Designing a Minibinder Against the RelE Toxin

A phenylalanine on a helix of the addiction module toxin RelE sits amid several side chains of an 80-residue, four-helix binder. All structures and binding effects described here are computed, and none is measured.

Target sequence: MILQQTKAFRRDSSKLKLSDKYFTKLIEYLYLLSQNKPLPPEARDHALIGDWADFRECHISSDVLLIYQMVDVNVVKLVRIGSHSQLFK

Starting binder: RAARRARAFAEALAREKGVRPEEVSDEAIEEAVEILEFLLEVMKLTAKTPENRRIYEQVKRAYESEEGLTAEALERLLRQ

Each mutant is made from, and compared with, the best binder so far, called the working design. Mutations are always in the binder.

1. Is L78H a predicted upgrade over the working design? Result: No, it's a large downgrade. Leu78, in binder helix 4, rests against target Thr24 and Ile27, whereas histidine only grazes Thr24. A polar ring probably makes a poor cover for the hydrophobic isoleucine.

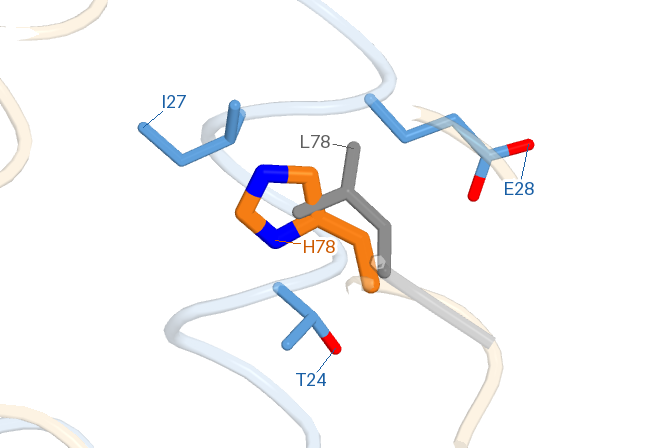
L78H near target Thr24, Ile27 and Glu28, with the old side chain gray, the new one orange and target residues blue. Dashes in these pictures mark polar contacts in a single prediction; only those that persist from model to model count as bonds in the text.

2. Is the binder improved by L13I/E31F/T49D? Result: It appears not; predicted binding worsens sharply. Originally, Leu13 touches target Gln35, Glu31 hydrogen-bonds to the target Met1 backbone, and Thr49 hydrogen-bonds to target Asp20. The mutant cannot be placed reliably. Asp49 might repel Asp20, but no mutation is tested separately.

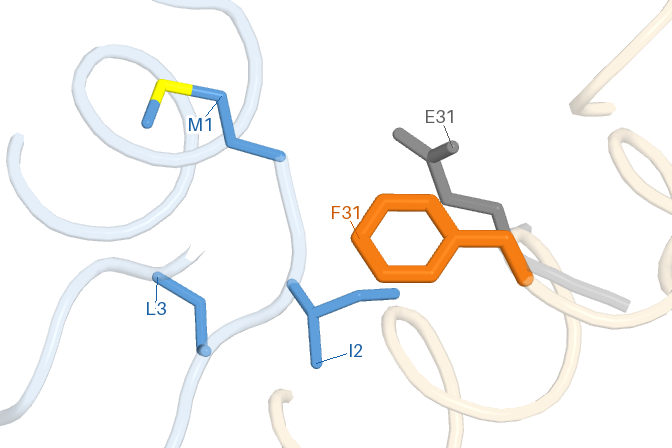
E31F, overlaid on the earlier pose, near target Met1, Ile2 and Leu3.

3. Is E16T/V42W harmful or helpful? Result: Harmful, the predictions suggest. Thr16 in helix 1 loses the glutamate's salt bridge to target Lys37. In helix 2, Val42 meets target Ile27 and Leu30; tryptophan gives up Leu30 and reaches Phe9, Ser13 and Leu26. Binder Lys48 also loses a hydrogen bond to the target Ser13 backbone. Lost charge pairing or added bulk could be responsible.

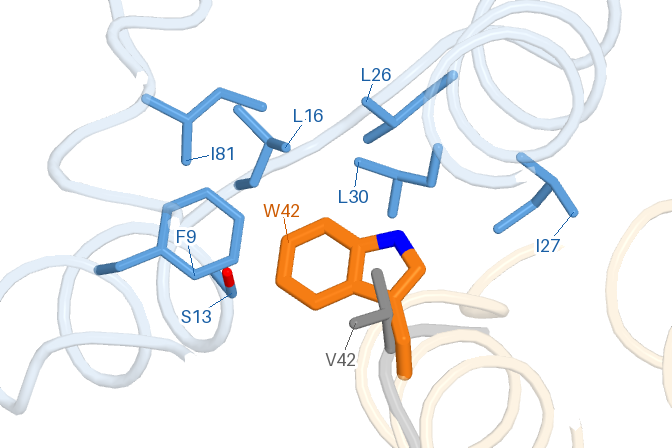
V42W among target Phe9, Ser13, Leu26, Ile27 and Leu30.

4. Does A71M leave binding better or worse? Result: Worse, as modelled. Ala71 in helix 4 just brushes target Tyr31, and methionine makes fuller contact with it. That gain does not explain the decline.

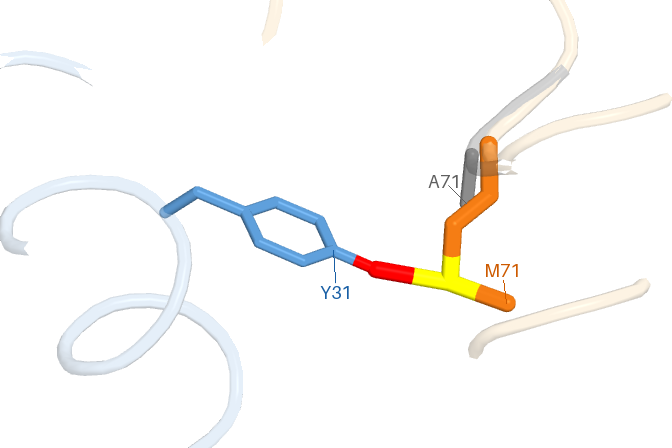
A71M beside target Tyr31.

5. Should V42M/M43L/K48W be avoided? Result: Yes, predicted binding drops steeply. In the working design, Val42 and Met43 together cover target Phe23, Ile27 and Leu30, while loop residue Lys48 hydrogen-bonds to the backbone of target Ser13, Ser14 and Leu16. No dependable complex emerges for the mutant. Tryptophan cannot reproduce lysine's bonding, though all three mutations remain suspects.

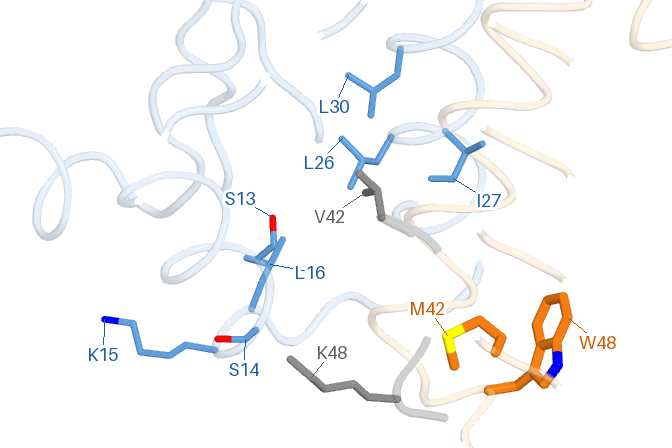
K48W and V42M, overlaid on the earlier pose, near target Ser13, Ser14, Leu16, Ile27 and Leu30.

6. Would E51K bind more weakly or more strongly? Result: Probably neither; the predictions are roughly equal. Both glutamate and lysine lie against target Asp20 from helix 3. Reversing the charge creates no salt bridge, which may be why it brings no benefit.

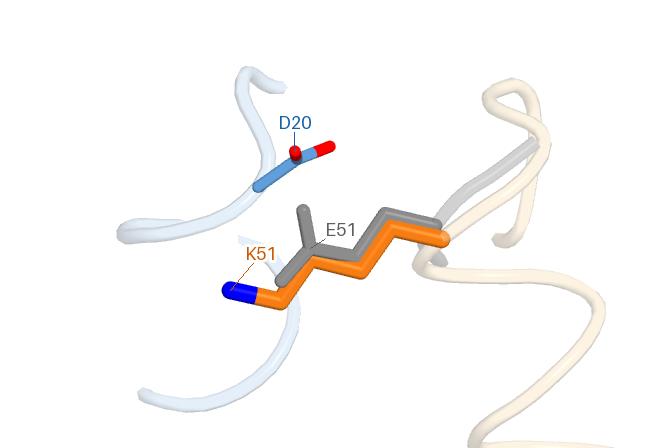
E51K beside target Asp20.

7. Is T46Q an upgrade? Result: No, it's a predicted sideways move. Thr46, at the end of helix 2, touches target Ser13 and Phe23. Glutamine keeps Phe23 and hydrogen-bonds to the Ser13 backbone, perhaps only repaying the cost of taking its amide out of water.

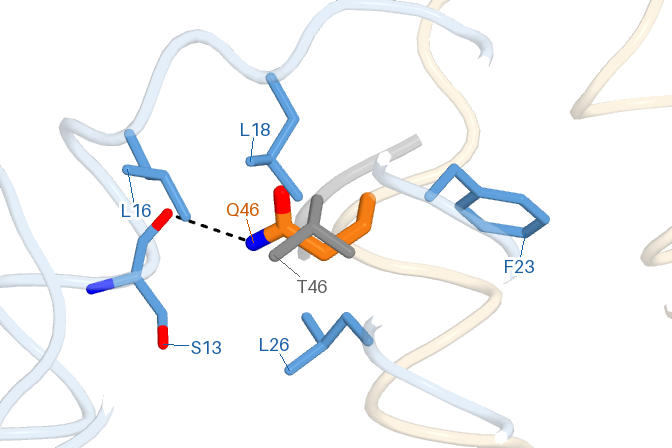
T46Q near target Ser13, Leu16 and Phe23.

8. Does F38M/M43D improve the binder? Result: It appears not; computed binding is far worse. Phe38 in helix 2 spans target Leu3, Gln4, Gln5 and Leu78, and Met43 meets target Phe23 and Ile27. The mutant's placement is uncertain. Burying aspartate against hydrophobic residues is a plausible cause, although F38M may contribute.

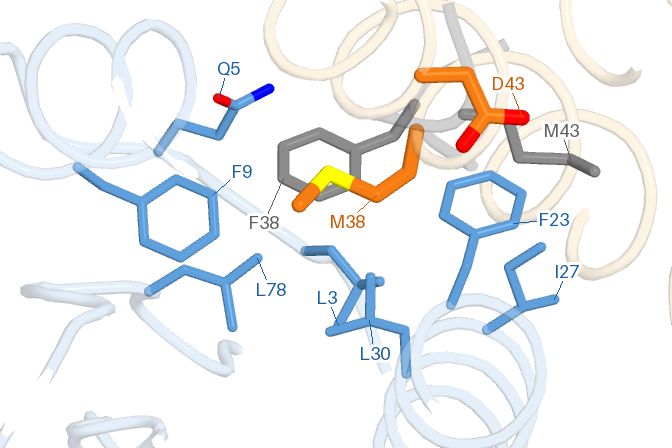
F38M and M43D near target Leu3, Gln5, Phe23 and Ile27.

9. Is L78Y harmful or helpful? Result: Harmful, according to the prediction. Tyrosine keeps target Thr24 and reaches Glu28 and Tyr31, but leaves Ile27, as does binder Val42. The new contacts seem not to compensate for the lost hydrophobic fit.

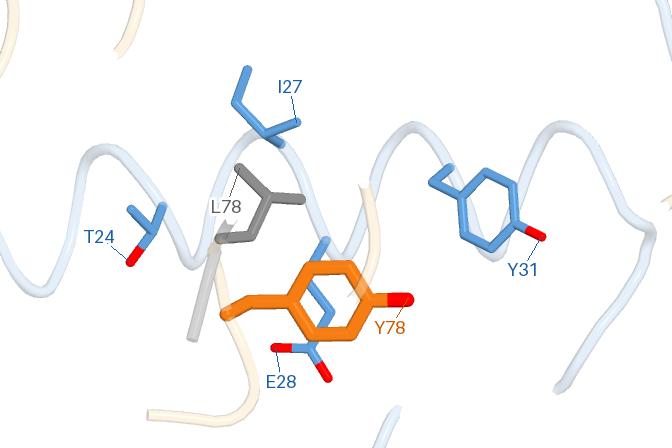
L78Y near target Thr24, Ile27, Glu28 and Tyr31.

10. Does L78R leave binding better or worse? Result: Much worse, as computed. Arginine touches target Ile27 and Glu28 without forming a salt bridge, and loses Thr24. Binder Val42 again parts from Ile27. Together with histidine and tyrosine, this suggests that the position prefers a compact, nonpolar side chain.

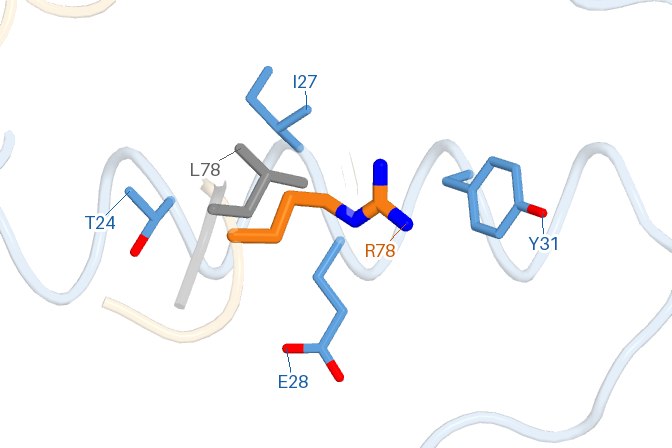
L78R near target Thr24, Ile27 and Glu28.

11. Should N52Q be avoided? Result: No, it boosts predicted binding. Asn52 in helix 3 lies against target Asp20 and Phe23. Glutamine keeps both and adds hydrogen bonds to Asp20 and the target Leu18 backbone. Its extra methylene apparently brings the amide within reach. This mutant becomes the working design.

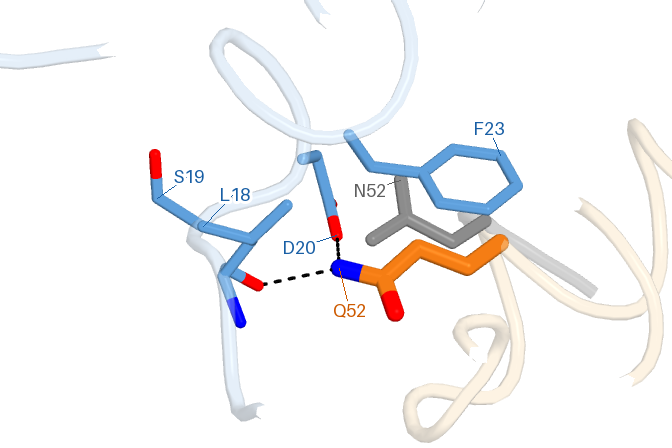
N52Q near target Leu18, Asp20 and Phe23.

12. Would F38V/V42F/Q52N bind more weakly or more strongly? Result: Much more weakly, the prediction says. Val38 retains only target Leu3, while Phe42 spreads onto target Phe9, Ser13, Leu26 and Ile81. Asn52 forfeits the glutamine's hydrogen bonds, and binder Lys48 loses its bond to target Ser13. Undoing N52Q probably hurts, and the ring at 42 may crowd the interface.

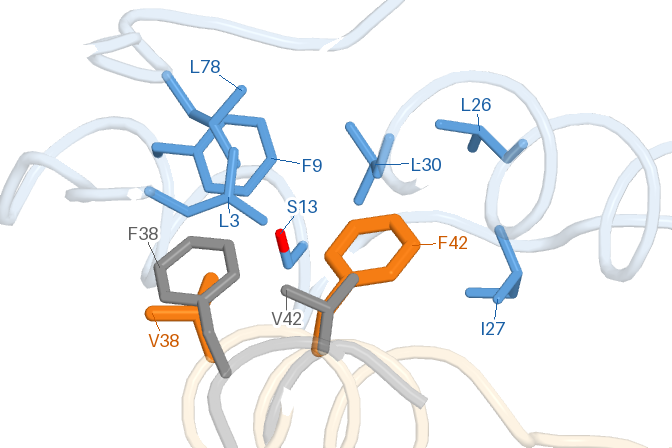
V42F and F38V near target Leu3, Phe9, Leu26, Ile27 and Leu30.

13. Is L13F/L74Y an upgrade? Result: No, it's a predicted downgrade. Leu13 in helix 1 and Leu74 in helix 4 both contact target Tyr31. Phe13 keeps only target Gln35, Tyr74 merely skims Ile27 and Tyr31, and binder Leu78 loses target Thr24. One or both rings may fit poorly around Tyr31.

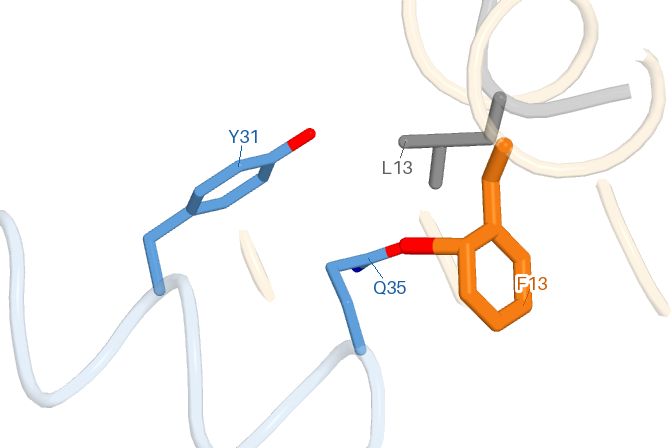
L13F near target Tyr31 and Gln35.

14. Is the binder improved by A12S/S25T? Result: It appears so; predicted binding strengthens. Neither position 12 in helix 1 nor position 25 in the following loop has lasting contact with the target, before or after, so contacts offer no explanation. Both mutations enter the working design.

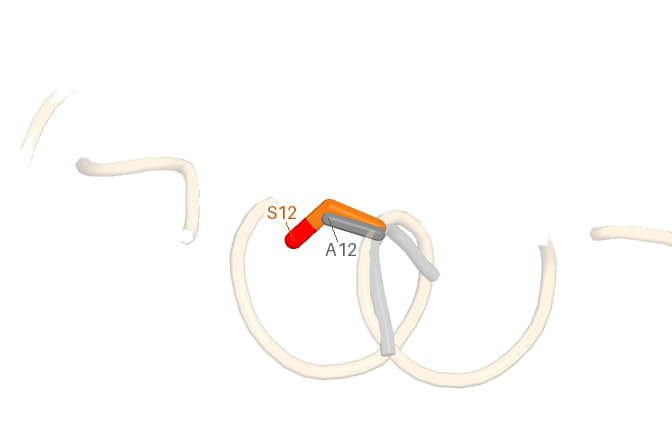
A12S, with no target residue close enough to draw.

15. Is E41D harmful or helpful? Result: Neither, as modelled. The shorter acid in helix 2 preserves both the hydrogen bond to target Gln5 and the salt bridge to target Arg10. Either length seems able to reach, and the working design keeps Glu41.

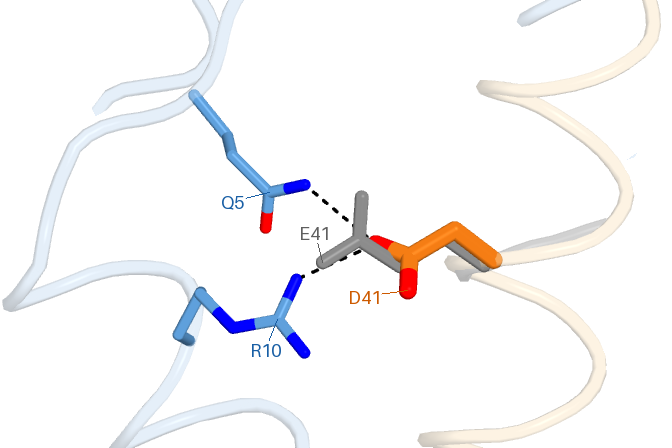
E41D beside target Gln5 and Arg10.

16. Does F38V/E41D/E75L leave binding better or worse? Result: Better, as predicted. Val38 keeps target Leu3 and Gln5 but gives up Gln4 and Leu78, and Asp41 retains its polar partners. Leu75 settles against target Tyr31, which Glu75 hardly reached, while binder Leu74 loses that contact. Binder Ile35, Leu39 and Val42 gain target Met1, Leu3 and Phe9, respectively.

The smaller valine may let helix 2 sit closer, and leucine should suit the tyrosine ring. E41D alone was neutral, but neither of the others is isolated. All three are carried forward.

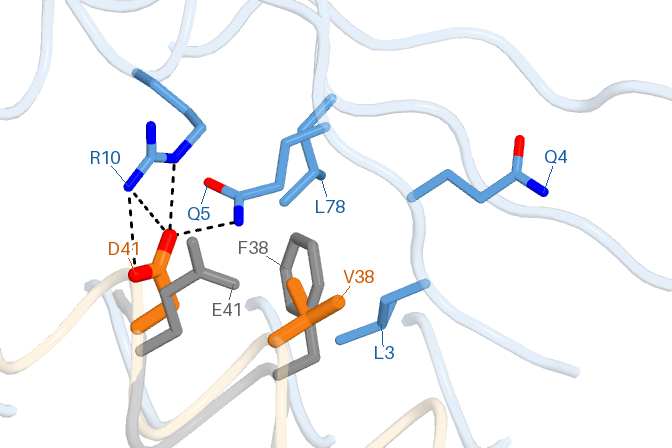
F38V and E41D near target Leu3, Gln5 and Arg10.

17. Should D41L be avoided? Result: Not necessarily; it's predicted to be neutral. Leucine gives up the hydrogen bond to target Gln5 and the salt bridge to Arg10, scarcely reaching either. Those interactions evidently add little overall, perhaps because water competes for them. Asp41 stays.

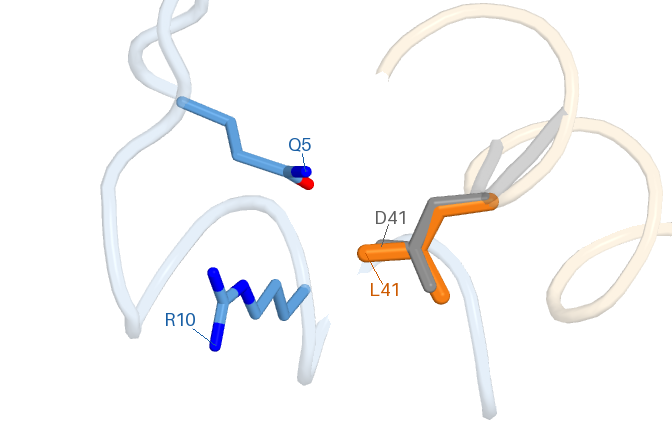
D41L beside target Gln5 and Arg10.

18. Would A47P/Q52P/L78F bind more weakly or more strongly? Result: Far more weakly, by prediction. Pro47 loses alanine's contact with target Phe23. Pro52 cannot make glutamine's hydrogen bonds and may distort helix 3, while binder Glu51 ends up near the like-charged target Asp20. Phe78 keeps leucine's neighbors but loses a backbone hydrogen bond to target Thr24. Any of these could contribute.

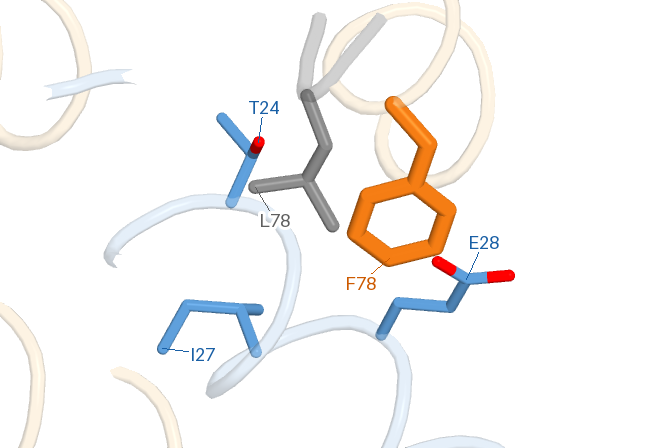
L78F near target Thr24, Ile27 and Glu28.

19. Is E31A/D41E an upgrade? Result: No, the prediction shows a sideways move. Ala31 drops the hydrogen bond to the target Met1 backbone and only brushes Met1 and Ile2. Glu41 still bonds to target Gln5 but here lacks the Arg10 salt bridge. These polar contacts seem dispensable, and the working design is unchanged.

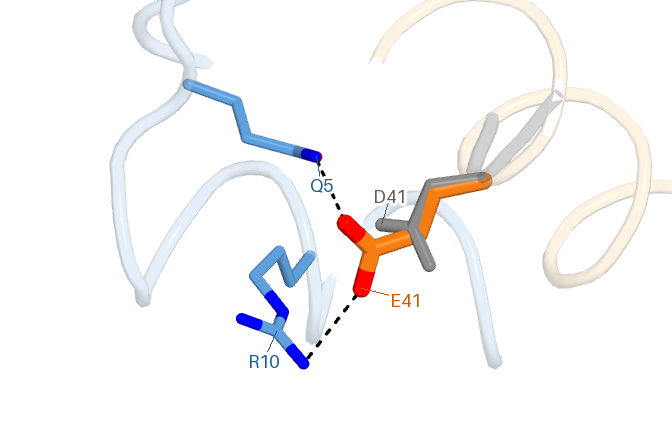
D41E beside target Gln5 and Arg10.

The best design is mutant 16, which carries A12S/S25T/F38V/E41D/N52Q/E75L. Its modelled interface is confident, and it is predicted to bind far better than the starting binder.

Final binder: RAARRARAFAESLAREKGVRPEEVTDEAIEEAVEILEVLLDVMKLTAKTPEQRRIYEQVKRAYESEEGLTAEALLRLLRQ

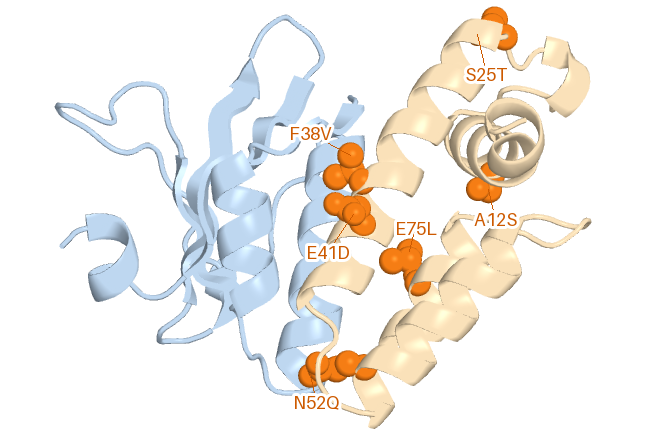
The final complex, with the target pale blue, the binder pale orange and side chains that differ from the start as orange spheres.

The predictions favor moderately sized hydrophobic side chains over target Phe23, Ile27 and Leu30, supplied by binder Leu39, Val42, Met43 and especially Leu78. Binder Phe9, Leu13, Ala71 and Leu75 surround target Tyr31, and Val38 meets the target's strand at Leu3, although Val38 and Leu75 are supported only in combination.

Around the target stretch from Ser13 to Asp20, the favored designs offer hydrogen bonds from binder Lys48, Thr49 and Gln52, with the clearest evidence for glutamine over asparagine at 52. Binder positions 31, 41, 46 and 51 tolerate some change.

The predictions argue against histidine, tyrosine or arginine at binder position 78, and methionine at 71. More tentatively, because they appear only alongside other mutations, they also disfavor aromatic rings at 13, 42, 48 and 74, aspartate at 43 or 49, and proline at 47 or 52.